Interviewer: The target is an XRE family transcriptional regulator from Curtobacterium, and the binder is a 93-residue minibinder.

Target: MTADALDVRAELRALIERRSATLEVIAQTTGISESTLSAYLYGPGTEHQGLTALGTGLTPDESQRLAVLAAMLAAAPSVPDDDRVRGILEALTQASGLTVANIASLTGIAESDLDAFTNDPTGVSAAVKYSIATRTSFLVNAVNLATPRH

Starting design: GLYFKEAKEIKDFVLEVLKELGVDVSKIDFPFSLGGKVIIFIFQGKKDEDVAKKLKEALKKKFPEHDWKAKDNGGYLVISSKSKDYSYNIFFL

How does the binder sit?

Designer: Mostly with its strands against the target's helices. Binder Val38, Ile40, Tyr76 and Phe91 cover a largely nonpolar patch that includes the target's Val8, Ala67, Val68, Ala71 and Met72, while the third strand runs beside the target's N-terminal loop. Every structure and binding effect here comes from computation, not measurement.

Interviewer: Does the first trial, Pro31Ile/Leu34Phe/Gly74Pro, strengthen binding?

Designer: Yes, it is predicted to. Ile31, in the first strand, reaches the target's Val68. Loop residue 34 leaves the target's Met72 for Ile88, Ala91, Val140 and Asn144. Pro74, in another loop, keeps a backbone hydrogen bond to the target's Tyr40 and adds packing on that residue and Arg9. More buried nonpolar surface may explain the gain, though no single swap can claim it. This design becomes the incumbent.

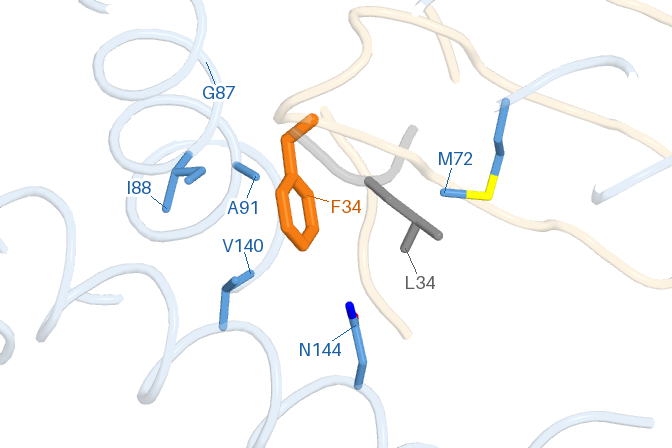
Leu34Phe, with the old side chain gray, the new one orange, and target residues including Met72, Ile88, Ala91 and Val140 blue. Here and below, any dashes link polar atoms that lie close in one sampled model; some don't hold up in repeat predictions, and the text doesn't count them.

Interviewer: Up, down or flat after Tyr3Phe/Ser33Asp/Lys69Met?

Designer: Up, in the prediction. Phe3, in the first helix, only grazes the target. Strand residues keep their partners: Asp33 the target's Met72, and Met69 its Asp4 and Ala5. Elsewhere, binder Val38 picks up target Ala76 and Leu93 picks up Pro60, while Asp29 loses packing on Gln64. These small shifts don't clearly explain the gain. All three swaps join the incumbent.

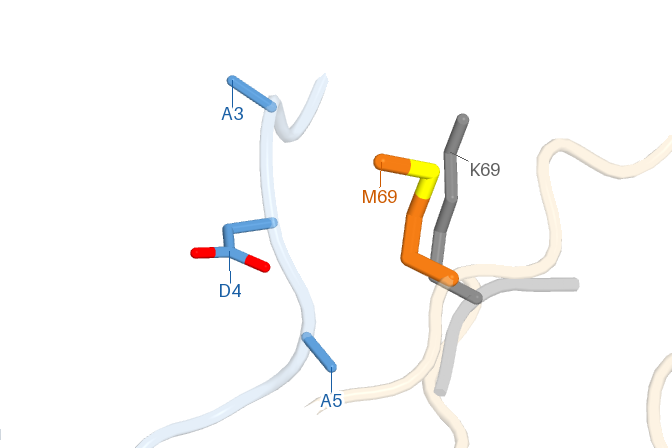
Lys69Met beside the target's Ala3, Asp4 and Ala5.

Interviewer: Does Asp48Arg/Glu49Asp/Tyr76Ser reduce binding?

Designer: Yes, the model says it does. Positions 48 and 49 lose only faint contact with the target's Leu51. Tyr76, in the fourth strand, lay on the target's Val8, Ser63 and Ala67 and hydrogen-bonded to the Ser63 backbone. Serine does none of this, probably being too short, and binder Pro74 loses its packing too. The incumbent stays.

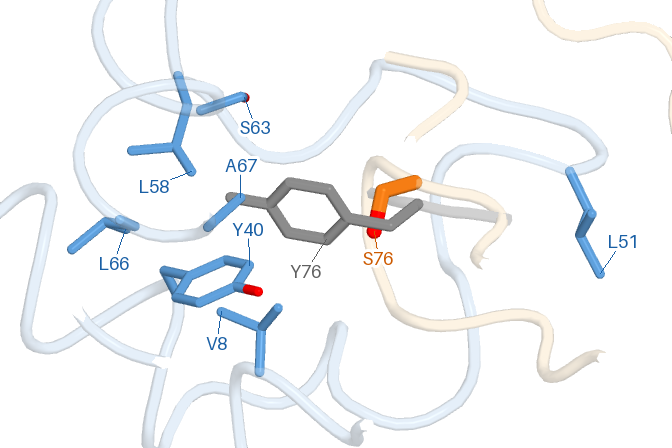
Tyr76Ser with the target's Val8, Ser63 and Ala67.

Interviewer: I'm worried Ile42Asn/Asp72Lys/Gly75Thr might wreck binding. Should I be?

Designer: Yes, it is predicted to worsen greatly. Asn42, in the second strand, still meets the target's Gln64. Lys72 gives up slight contact with the target's Gln49 and Gly50, and Thr75 gains its Tyr40. The contacts don't account for such a drop; perhaps the loop needs glycine's flexibility at 75. None is kept.

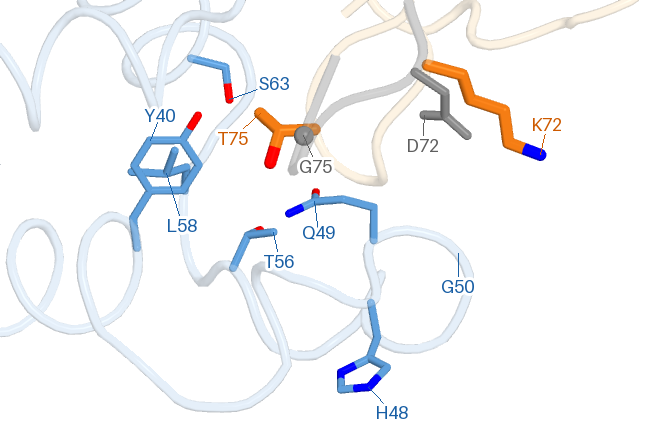
Gly75Thr and Asp72Lys near the target's Tyr40, Gln49, Gly50 and Thr56.

Interviewer: Would Phe3Val/Met69Phe/Asn89Gly be a step backward?

Designer: Yes, a long one in the model. Val3 stays marginal, and Phe69 adds the target's Ala3 to its partners. But glycine at 89 loses the contact with target Leu6 and may loosen the fifth strand. Binder Val38 also lets go of target Ala76. The incumbent holds.

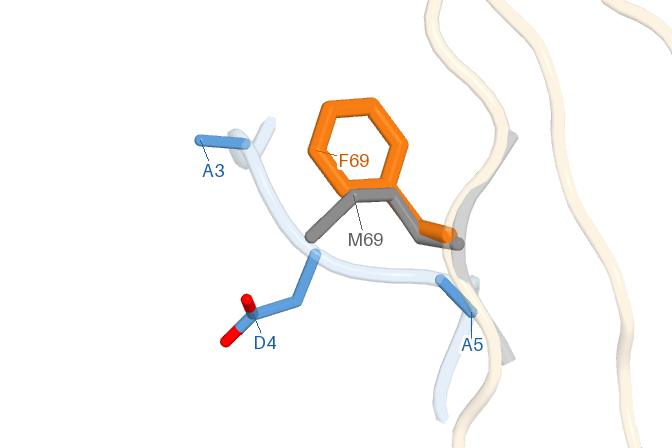
Met69Phe against the target's Ala3, Asp4 and Ala5.

Interviewer: Does Gly35Glu/Ile42Gln/Phe91Trp strengthen binding?

Designer: No, predicted binding gets much weaker. Loop residue Glu35 reaches the target's Arg84 and Ile88, and Gln42 gains a hydrogen bond to its Gln64, although binder Asp29 loses one there. In the fifth strand, Trp91 keeps the target's Leu6, Val8 and Ala67 but loses Ala71. The larger ring may fit that shallow surface poorly. All three are dropped.

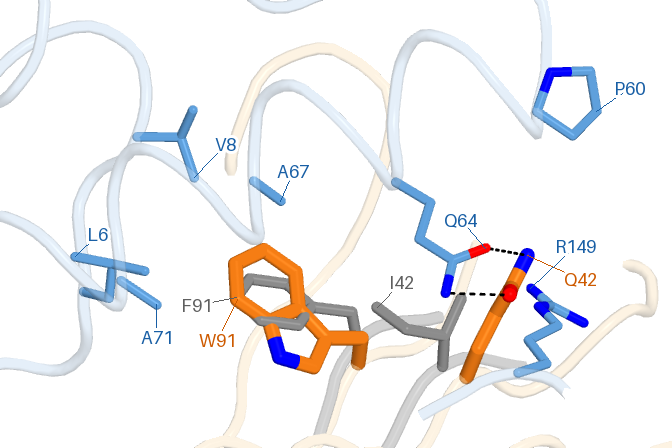
Phe91Trp and Ile42Gln with the target's Leu6, Val8, Gln64, Ala67 and Ala71.

Interviewer: Which way does binding go after Asp29Ser/Phe34Trp/Tyr76Leu?

Designer: Far down, by the prediction. Ser29 loses the first strand's hydrogen bond to target Gln64 and its contact with His150. In the incumbent, Phe34 rests on the target's Gly87 and Ala91; tryptophan meets Val140 instead. Leu76 retains only target Ala67, suggesting that a nonpolar side chain can't replace tyrosine's reach and hydroxyl. The incumbent is unchanged.

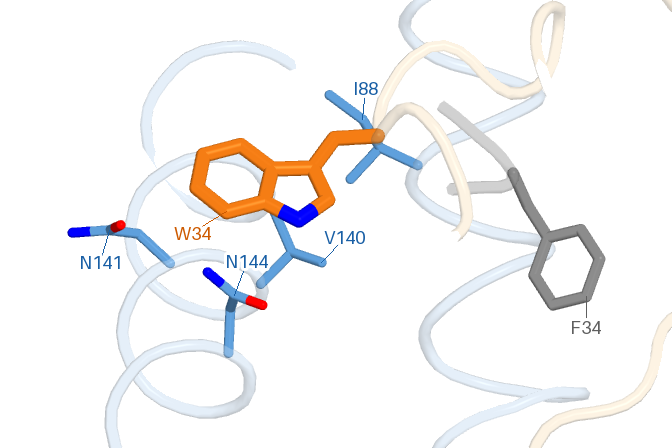
Phe34Trp near the target's Ile88, Val140 and Asn144, with the old binder laid onto the new pose.

Interviewer: Does Asp29Lys/Pro74Trp/Leu77Trp cost any binding?

Designer: Yes, a great deal in the model. Lys29 keeps the target's His150 but not the bond to Gln64. Trp74 holds target Tyr40 and spreads onto Gly45, Gly55 and Thr56, leaving Arg9. Trp77, in the fourth strand, loses target Leu51, and binder Gln44 loses its bond to Asp61. The added bulk seems not to repay those losses, so the swaps are discarded.

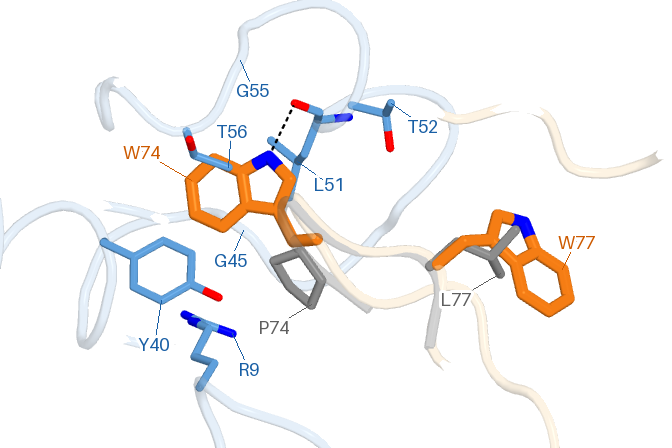
Pro74Trp and Leu77Trp among the target's Arg9, Tyr40, Leu51 and Thr56.

Interviewer: Should I worry about Phe34Leu/Asn73Leu/Phe91Pro?

Designer: Yes, predicted binding is far worse. The complex can't be modelled reliably, so the new contacts are unknown. Asn73 had hydrogen-bonded to the target's Leu6 backbone, which leucine's side chain cannot do. Proline removes the ring at 91 and could disrupt the strand, but that is inference. The incumbent stands.

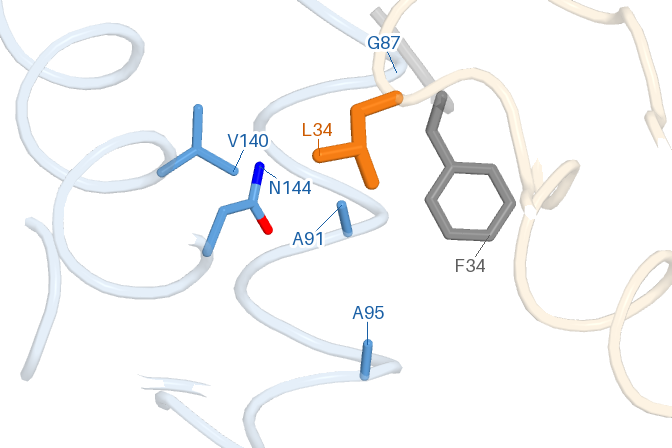
Phe34Leu with the target's Gly87, Ala91 and Ala95.

Interviewer: Would Gly1Glu/Gly36Tyr/Lys71Phe set the binder back?

Designer: Yes, the prediction puts it well behind. Glu1 gains a backbone hydrogen bond with target Glu90, and loop residue Tyr36 lies on the target's Met72, Ala76, Val79 and Arg84. However, Lys71 in the third strand formed salt bridges with the target's Asp4 and Asp7. Phenylalanine packs on Ala5 and Asp7 without offsetting their charge, a plausible cost. Nothing carries forward.

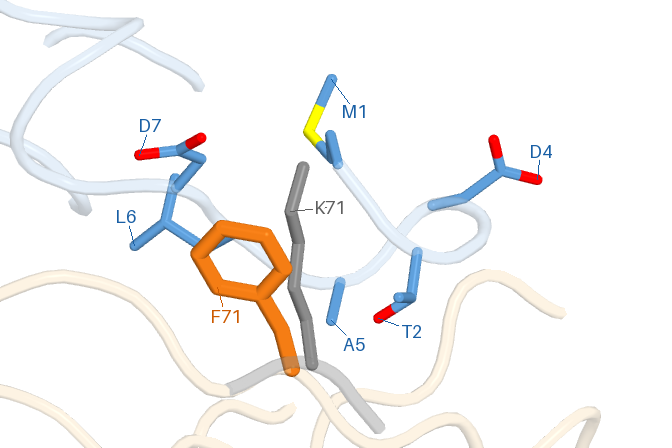
Lys71Phe beside the target's Asp4, Ala5 and Asp7.

Interviewer: Does Phe34Leu/Asn89Asp/Leu93Lys make binding stronger?

Designer: No, it is expected to be much weaker. Leu34 still covers the target's Gly87 and Ala91, adding Glu90, and Asp89 still meets its Leu6. At the binder's end, Lys93 trades packing on target Pro60 for a hydrogen bond to its backbone, while binder Gln44 loses Pro60 and Asp61. New charges beside nonpolar surface may be costly. The incumbent remains.

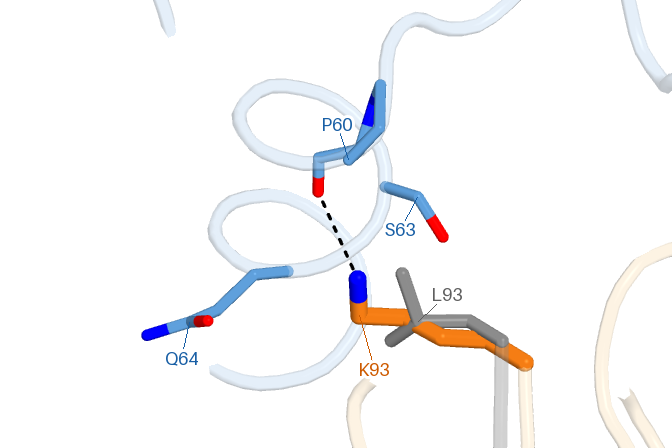
Leu93Lys with the target's Pro60, Ser63 and Gln64.

Interviewer: Up, down or flat with Gly35Ser/Gln44His/Val78Ile?

Designer: Sharply down, as computed. Ser35 gains the target's Ile88, and Ile78, in the fourth strand, settles on its Leu6. His44, in the second strand, keeps the bond to target Gln64 but loses Pro60 and Asp61. Binder Asp29 and Asn73 lose hydrogen bonds too, so the extra packing may come at the polar network's expense. These swaps are left behind.

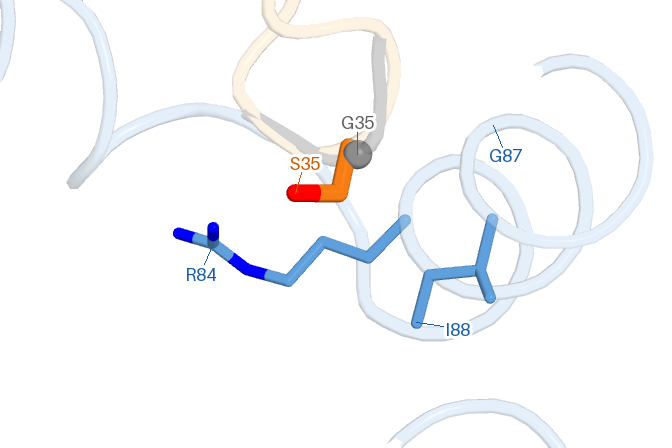
Gly35Ser near the target's Arg84, Gly87 and Ile88.

Interviewer: Does Gly35Glu/Lys71Ile/Tyr76Gly reduce binding?

Designer: Yes, steeply in the prediction. Glu35 again reaches the target's Arg84 and Ile88, but Ile71 forfeits both salt bridges and Gly76 merely brushes target Leu51. Binder Phe4 also leaves the target's Gln94 and Ala95. A new salt bridge from binder Lys27 to target Asp61 apparently can't compensate. The incumbent is retained.

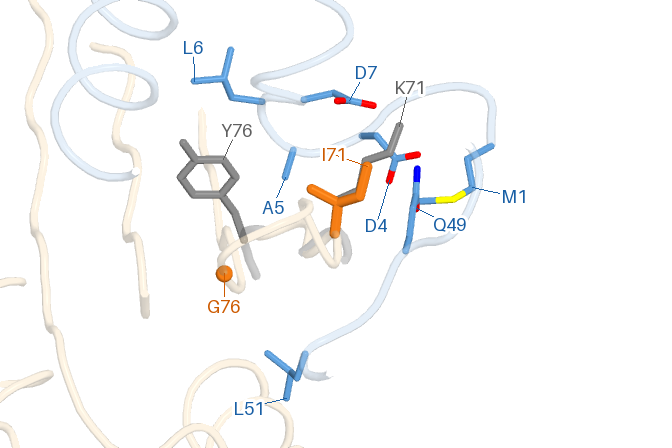
Tyr76Gly and Lys71Ile with the target's Asp4, Ala5, Asp7 and Leu51.

Interviewer: Might Lys47Leu/Ser80Gly/Tyr86Lys wreck binding?

Designer: Yes, the model has it worsening badly. Loop residue 47 loses the target's Leu51, while 86 has no lasting contact before or after. Ser80, in the fourth strand, packed on target Ala5 and hydrogen-bonded to the Leu6 backbone. Glycine loses that bond and most of the packing, which may free the target's N-terminal loop. No swap is adopted.

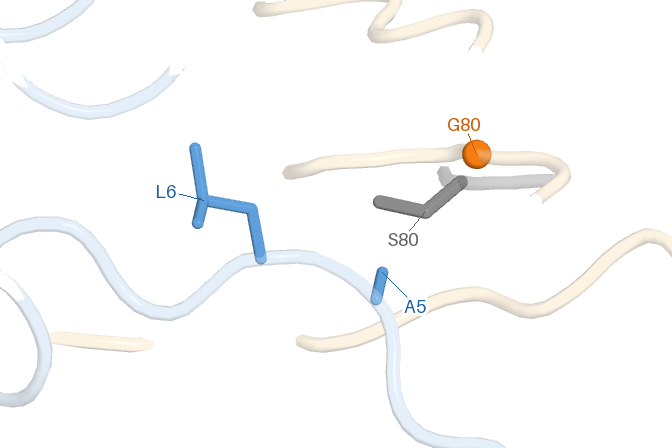
Ser80Gly beside the target's Ala5 and Leu6.

Interviewer: Would Gln44Ala/Lys47Asn/Pro74Asp be a step backward?

Designer: Yes, a large predicted one. Asp74 forms a salt bridge with the target's Arg9 but gives up Tyr40. Ala44 loses the target's Pro60, Asp61 and Gln64, and Asn47 loses its Leu51. One ion pair seems a poor exchange for all that. The incumbent stays.

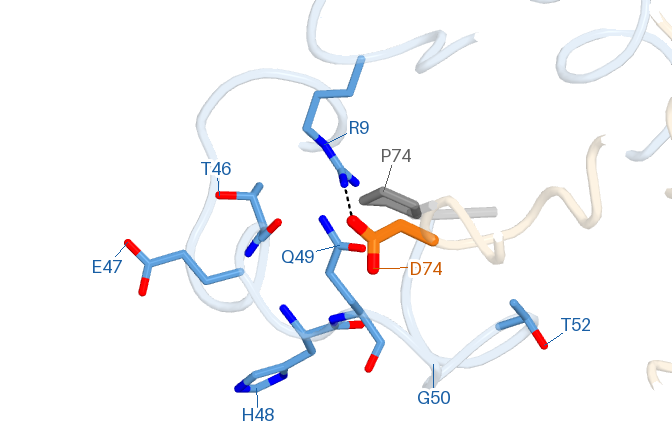
Pro74Asp with the target's Arg9 and the loop around Gln49.

Interviewer: Which design is best overall?

Designer: The one from the second trial, carrying Tyr3Phe/Pro31Ile/Ser33Asp/Leu34Phe/Lys69Met/Gly74Pro. Its predicted binding is far better than the starting design's, and its interface is modelled with confidence.

Final design: GLFFKEAKEIKDFVLEVLKELGVDVSKIDFIFDFGGKVIIFIFQGKKDEDVAKKLKEALKKKFPEHDWMAKDNPGYLVISSKSKDYSYNIFFL

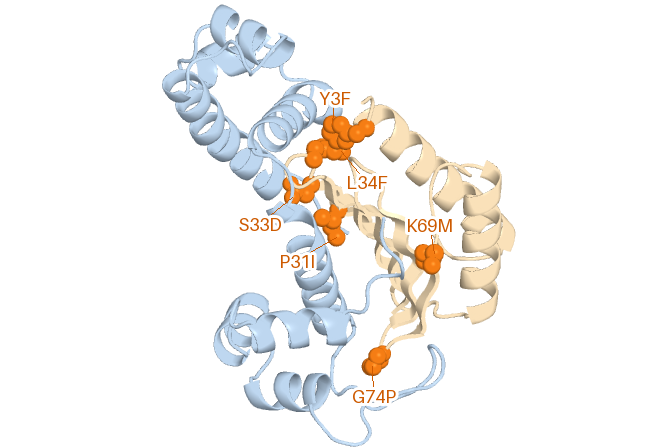
The whole final complex, with the target pale blue, the binder pale orange and the side chains that differ from the start as orange spheres.

Interviewer: What does this target want from a binder?

Designer: The swaps came in threes, so each position's role is inferred. The predictions favor a nonpolar core: binder Val38 and Ile40 on the target's Met72, and Phe91 and Tyr76 over its Val8 and Ala67, with the tyrosine bonding to the Ser63 backbone. In the loops, they favor Phe34 against target Ala91 and Pro74 against Arg9 and Tyr40.

Around that core, they favor well-placed polar groups: binder Lys71 for the target's Asp4 and Asp7, Asn73 and Ser80 for its Leu6 backbone, Gln44 for Asp61 and Gln64, and Asp29 for Gln64.

They argue against shrinking Tyr76, removing the charge at 71, putting tryptophan at 34, 74 or 91, or replacing the loop glycines at 35, 36 and 75. Extra contacts repeatedly fail to improve predicted binding when existing hydrogen bonds or salt bridges are lost along the way.